Student: The target is TusB, a sulfurtransferase complex subunit from Alkalimarinus: MTTLHILNRSPKQPQPASQCARFYSNNDSVLLIEDAVYYATSATYQRLLNPFQLRKNQPTPTVYALVEDLEARGLASLIHSDIKPISYDQFVDLTVTHDKTSSWY

The starting design is an 82-residue minibinder: RNFREQLRILLTIFRSVLKKLSKRSQKIFKSDLKSYEKLVEENEDEEVLEELLKKVMREMFSILPEFGGRRAPFEIIRMVFQ

Where do they meet?

Tutor: Mainly along the target's helical stretch from Y88 to T97, with nearby strands and loops contributing I33, E34, T101, S103 and Y105. The binder faces this surface with helices 3 and 4 and both chain ends. All structures and outcomes here are computed, and none is measured. Mutations are always in the binder, and each mutant is compared with the reference, the best design so far.

Student: Take K54I+F81Q. K54 lies against target V92 and V96, and F81, in the terminal loop, against target T95 and V96.

Tutor: The pair is predicted to be severely damaging. No reliable bound arrangement emerges, so the contacts cannot tell us which mutation matters.

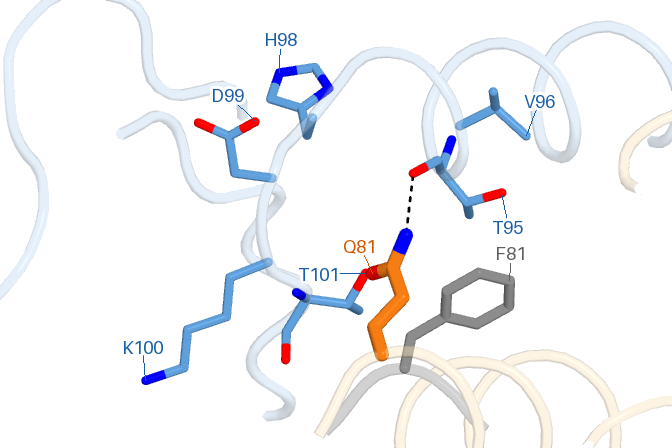
F81Q beside target T95, V96 and H98 to T101, with the old side chain gray, the new one orange and target residues blue. The close-ups each come from a single predicted structure, whose polar contacts are dashed; the text follows the consensus of the predictions, so the two can differ.

Student: What about E46K, on helix 3, where the glutamate has no lasting target contact?

Tutor: It is predicted to be tolerated, with no real change, and the reference stays. The lysine finds no partner either, which probably explains why reversing the charge matters so little.

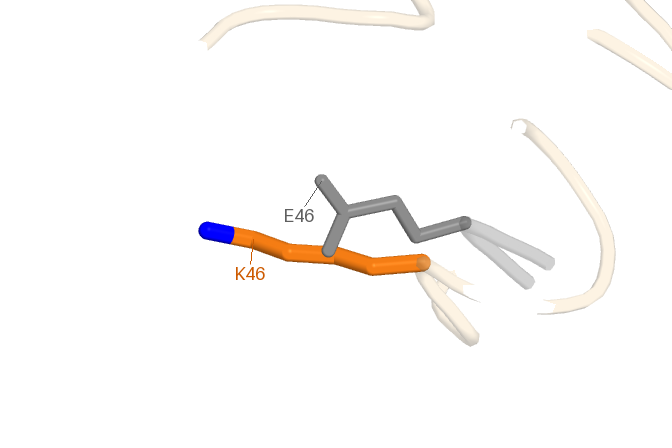
E46K, with no target residue near enough to draw.

Student: P73L replaces a helix 4 proline that rests on target Y88.

Tutor: This mutant outperforms in silico and becomes the reference. Leucine only grazes Y88, but binder F74 shifts from target I6, N8 and S103 toward E34 and F91, and binder F81 gains a backbone hydrogen bond with target T101. Removing proline may let the helix settle better.

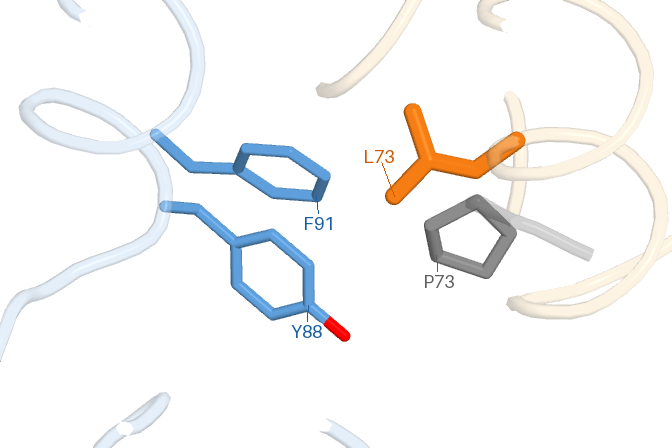
P73L with target Y88 and F91.

Student: And S35K+E50K? S35, on helix 2, has no steady target contact, while E50, on helix 3, touches target V96.

Tutor: Together they are expected to help, and both are kept. K35 makes no lasting contact, K50 still touches V96, and binder R1 loses a salt bridge to target D99. Added positive charge may suit the acidic surface, though no new contact explains the gain.

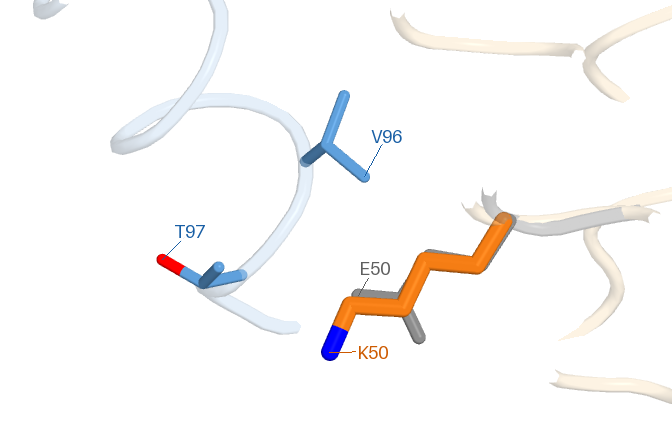
E50K with target V96 and T97.

Student: In F3M+F74L, F3 on helix 1 just brushes target V96, and F74 sits against target I33, E34 and F91.

Tutor: That underperforms in silico. M3 has no steady contact, and L74 retains only I33. Leucine may fill the space less well than a ring, but the methionine could contribute too.

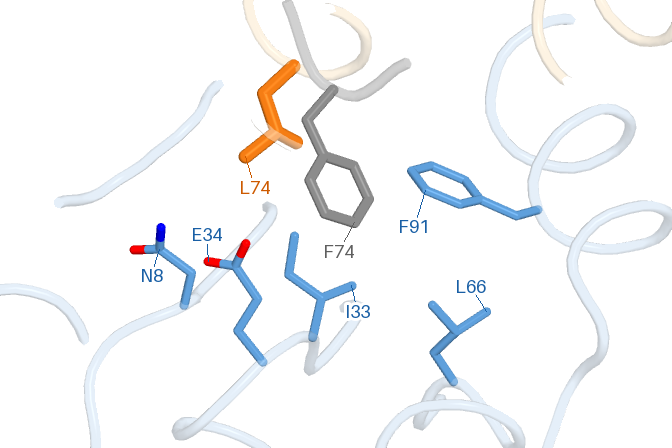
F74L with target N8, I33, E34, L66 and F91.

Student: What does K54I do alone? The lysine now has a salt bridge to target D93 as well as touching V92 and V96.

Tutor: It is predicted to be damaging. Isoleucine keeps only V96, and binder R58 loses its hydrogen bond to the target's D89 backbone. Lysine probably fits because its long carbon chain covers the valines while its charged tip reaches the acidic rim.

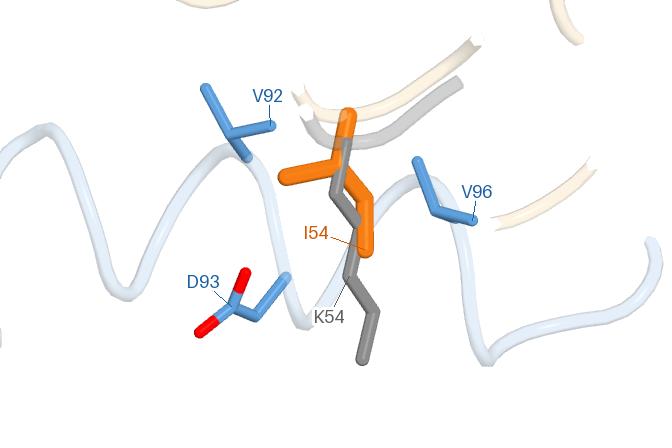
K54I with target V92, D93 and V96.

Student: Consider F74E+Q82A. F74 has those same three neighbors, and the terminal Q82 skims target K100 and T101.

Tutor: Expect it to hurt. E74 keeps I33 but loses F91 and brings a negative charge near target E34, while A82 still skims T101. Repulsion and lost packing are plausible causes, although the mutations are not separated.

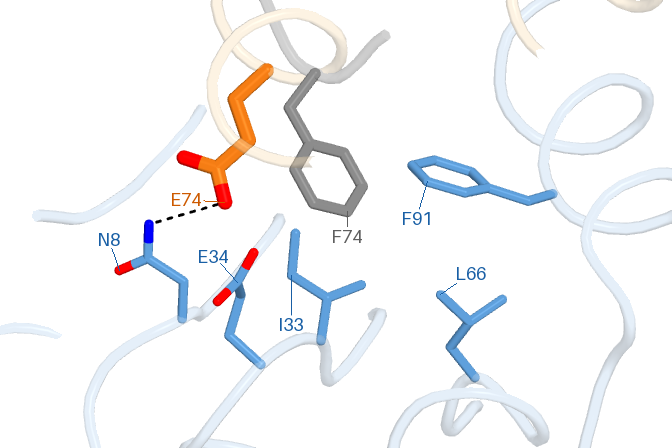
F74E with target N8, I33, E34, L66 and F91.

Student: K50Y+L53Q changes two helix 3 residues that both lean on target V96.

Tutor: The mutant underperforms badly in silico, with no dependable placement on the target. A bulky ring or a polar amide might each upset the packing around that valine.

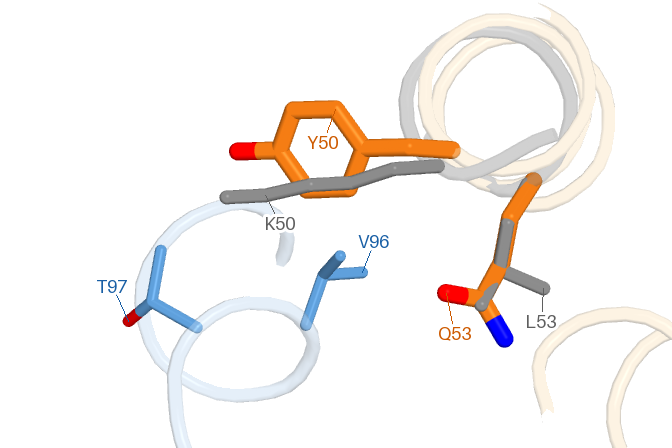
K50Y+L53Q with target V96 and T97.

Student: How about R58H+R78M? R58 forms salt bridges with target D89 and D93, bonds to the D89 backbone and touches V92. R78, on helix 4, hydrogen-bonds to target S103 and lies against it and Y105.

Tutor: This is expected to hurt. H58 touches D89 and V92 and hydrogen-bonds to D93, but forms no salt bridge. M78 keeps only packing with S103, and binder K54 and R71 lose their salt bridges too. Shorter, largely uncharged replacements seem a poor match for these polar surroundings.

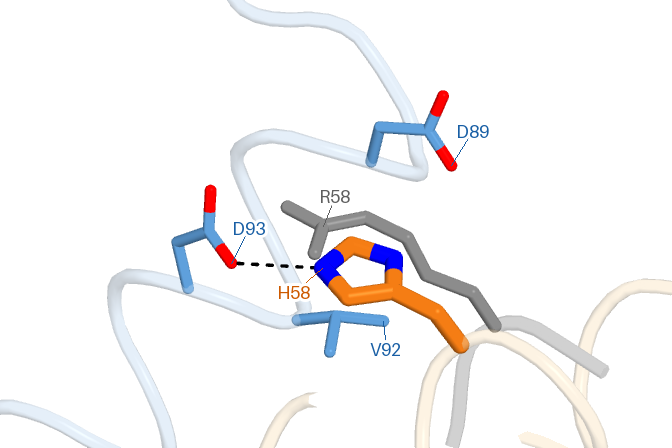
R58H with target D89, V92 and D93.

Student: Then R1Q+R71E. R1 hydrogen-bonds to the target backbone at V96 and H98 and touches D99. R71, on helix 4, pairs with target E34.

Tutor: The prediction is that it is tolerated, about level with the reference, which stays. Q1 preserves those contacts, as an amide can also donate hydrogen bonds. E71 puts like charges together, suggesting that the E34 salt bridge is dispensable.

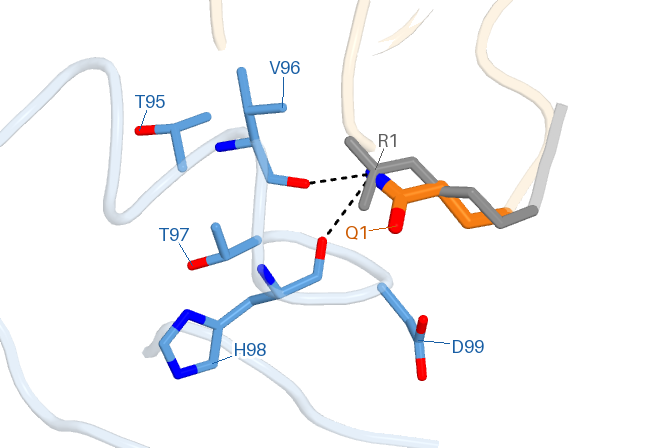
R1Q with target T95 to D99.

Student: What of F81Q alone? The ring lies on target T95, V96 and T101, and its backbone bonds with T101.

Tutor: It underperforms in silico. Glutamine hydrogen-bonds to T101 and the target backbone at T95 and H98, but loses V96 packing and the backbone-to-backbone bond. The new polar contacts apparently cannot replace a well-seated ring.

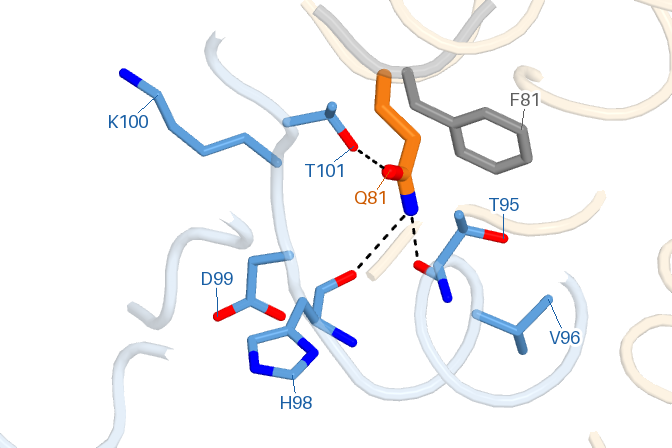
F81Q with target T95, V96 and H98 to T101.

Student: In R70N+Q82Y, R70 on helix 4 has a salt bridge to target D69 and a hydrogen bond to Y88. Q82 skims target K100 and T101.

Tutor: The combination is predicted to be strongly damaging. N70 hydrogen-bonds to both partners but lacks the charge, and Y82 hardly reaches T101. Binder F74 slips from target E34 and F91 back toward I6, N8 and S103, so either mutation may be unsettling helix 4.

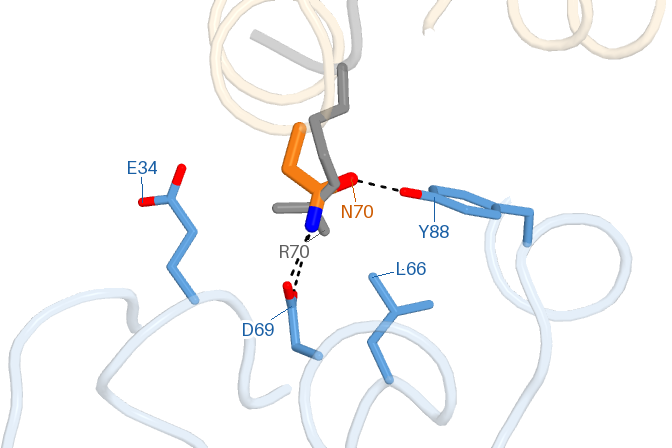
R70N with target E34, L66, D69 and Y88.

Student: And R1L+F74T? R1 bonds to the target backbone at V96 and H98, while F74 meets target I33, E34 and F91.

Tutor: It is expected to hurt a great deal, and yields no convincing complex. Leucine's side chain cannot hydrogen-bond and threonine is much smaller than phenylalanine, so either loss could matter.

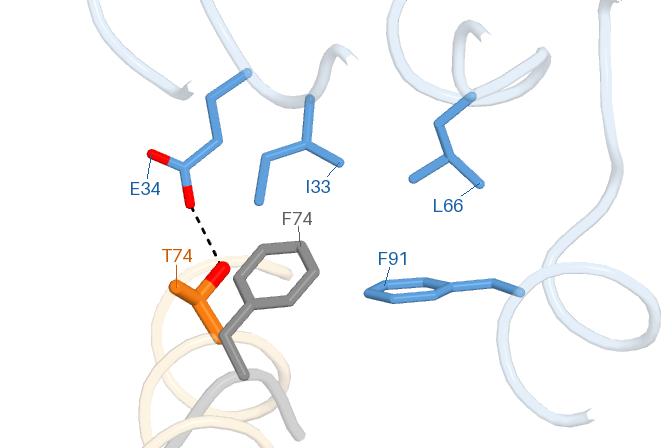
F74T with target I33, E34, L66 and F91.

Student: K54I+I77V alters the lysine at target V92, D93 and V96, plus a helix 4 isoleucine touching target F91.

Tutor: This one underperforms in silico. I54 again keeps only V96, while V77 touches F91 and T95. K54I alone has a similar outcome, so there is little to conclude about the valine.

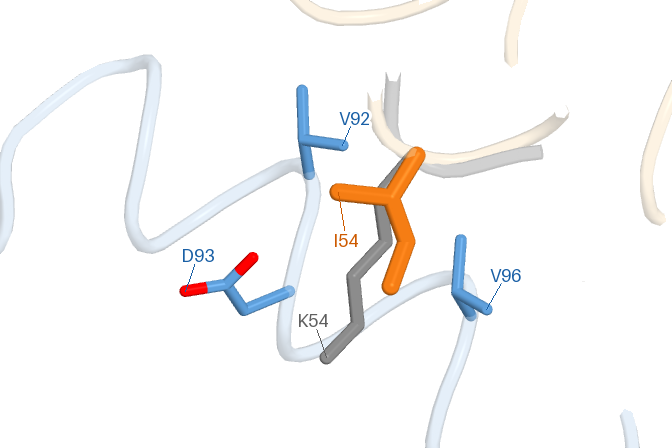
K54I with target V92, D93 and V96.

Student: What happens with F3K+P65V? F3 brushes target V96, and P65, on helix 3, has no steady contact.

Tutor: It is predicted to be advantageous and becomes the reference. K3 hydrogen-bonds to the target's V96 backbone, and V65 settles against target Y88; either could account for the gain. Binder R1 loses its backbone bonds and K54 its salt bridge, so those are apparently not essential.

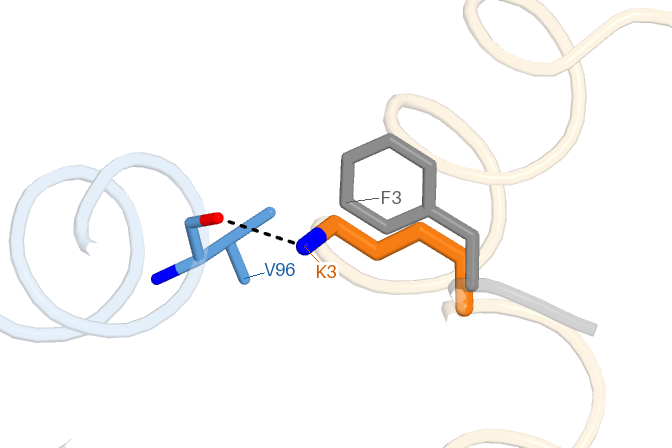
F3K with target V96.

Student: Now E59S+F81Q. E59, on helix 3, has no lasting target partner, and F81 still covers target T95, V96 and T101.

Tutor: In silico it underperforms by a wide margin. S59 makes no steady contact, and Q81 again trades V96 packing and the backbone pairing with T101 for other hydrogen bonds. Suspicion falls on losing the ring.

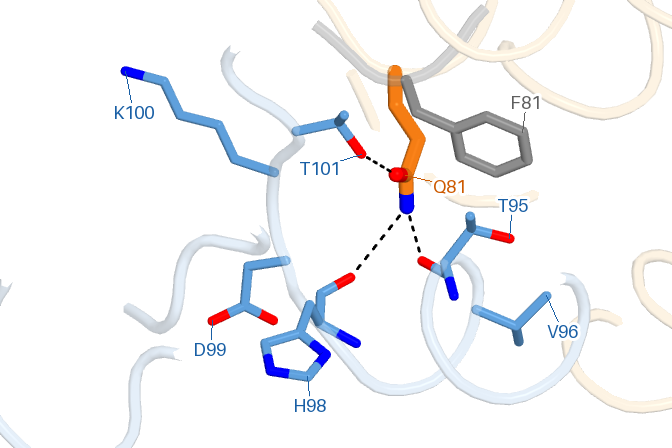
F81Q with target T95, V96 and H98 to T101.

Student: And F81Q by itself in this reference, from those same contacts?

Tutor: It is predicted to be very damaging, so E59S is not needed for a large drop. Q81 bonds to target T95 and T101 but leaves V96, and binder F61 loses target Y88. The contacts do not clearly explain why the cost exceeds that in the earlier reference.

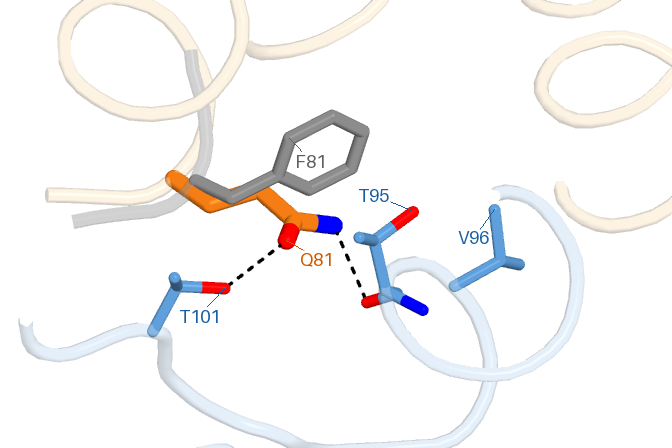
F81Q with target T95, V96 and T101.

Student: L53A shortens a leucine that rests on target V96.

Tutor: That is expected to hurt. Alanine still touches V96, but binder F81 loses its packing on target T101. Leucine's bulk may help support the neighboring ring.

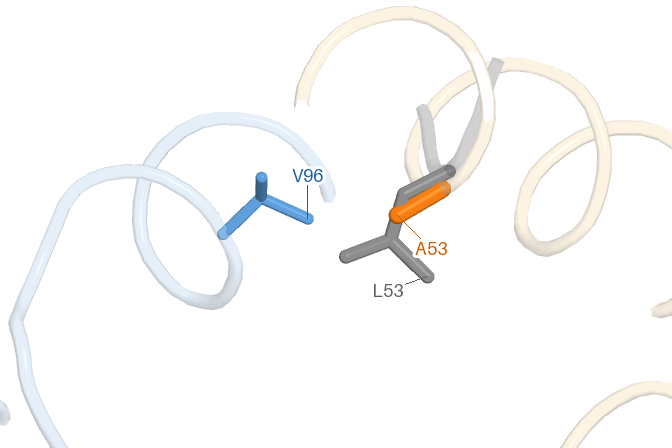
L53A with target V96.

Student: E46K+F81Q pairs the glutamate away from the interface with the ring on target T95, V96 and T101.

Tutor: The mutant underperforms sharply in silico. K46 has no steady contact, Q81 packs only on T95, and binder F61 and F74 also lose contacts. E46K was neutral earlier, so F81Q is the likely cause.

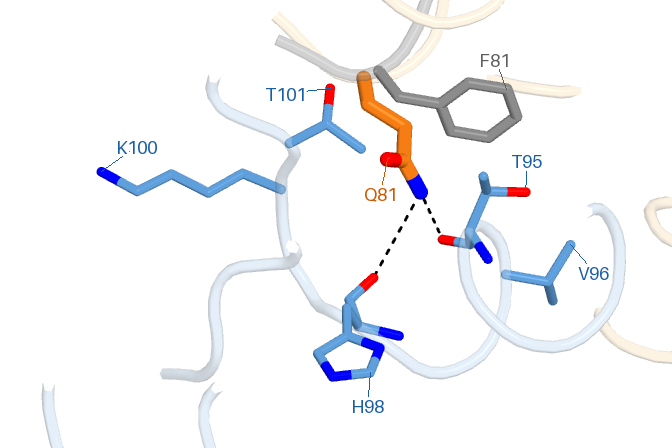
F81Q with target T95, V96, H98, K100 and T101.

Student: Which design is best overall?

Tutor: The one carrying P73L, S35K+E50K and F3K+P65V. It far outperforms the start in silico, with a confidently modelled interface: RNKREQLRILLTIFRSVLKKLSKRSQKIFKSDLKKYEKLVEENEDEEVLKELLKKVMREMFSILVEFGGRRALFEIIRMVFQ

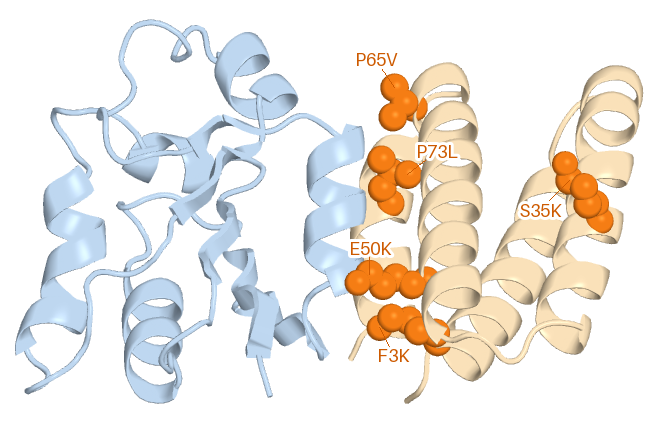
The final complex, with the target pale blue, the binder pale orange and side chains that differ from the start as orange spheres.

Student: So what does this target want from a binder?

Tutor: The predictions favor nonpolar cover over target Y88, F91, V92, T95 and V96. Binder F81 has the clearest support, alongside a full-sized leucine at 53 and the long lysine at 54. F74 also looks important, though it is only changed in pairs. M57, F61, V65 and I77 complete the patch, and leucine is preferred to proline at 73.

Around the edge, they favor long, positive side chains, with binder R58 facing target D89 and D93 and R70 facing D69, plus a hydrogen-bond donor near the target's V96 backbone. Evidence for these comes from paired mutations. Binder positions 46 and 71 appear permissive. The changes to avoid are glutamine at 81, alanine at 53, isoleucine at 54 and, probably, smaller or acidic residues at 74.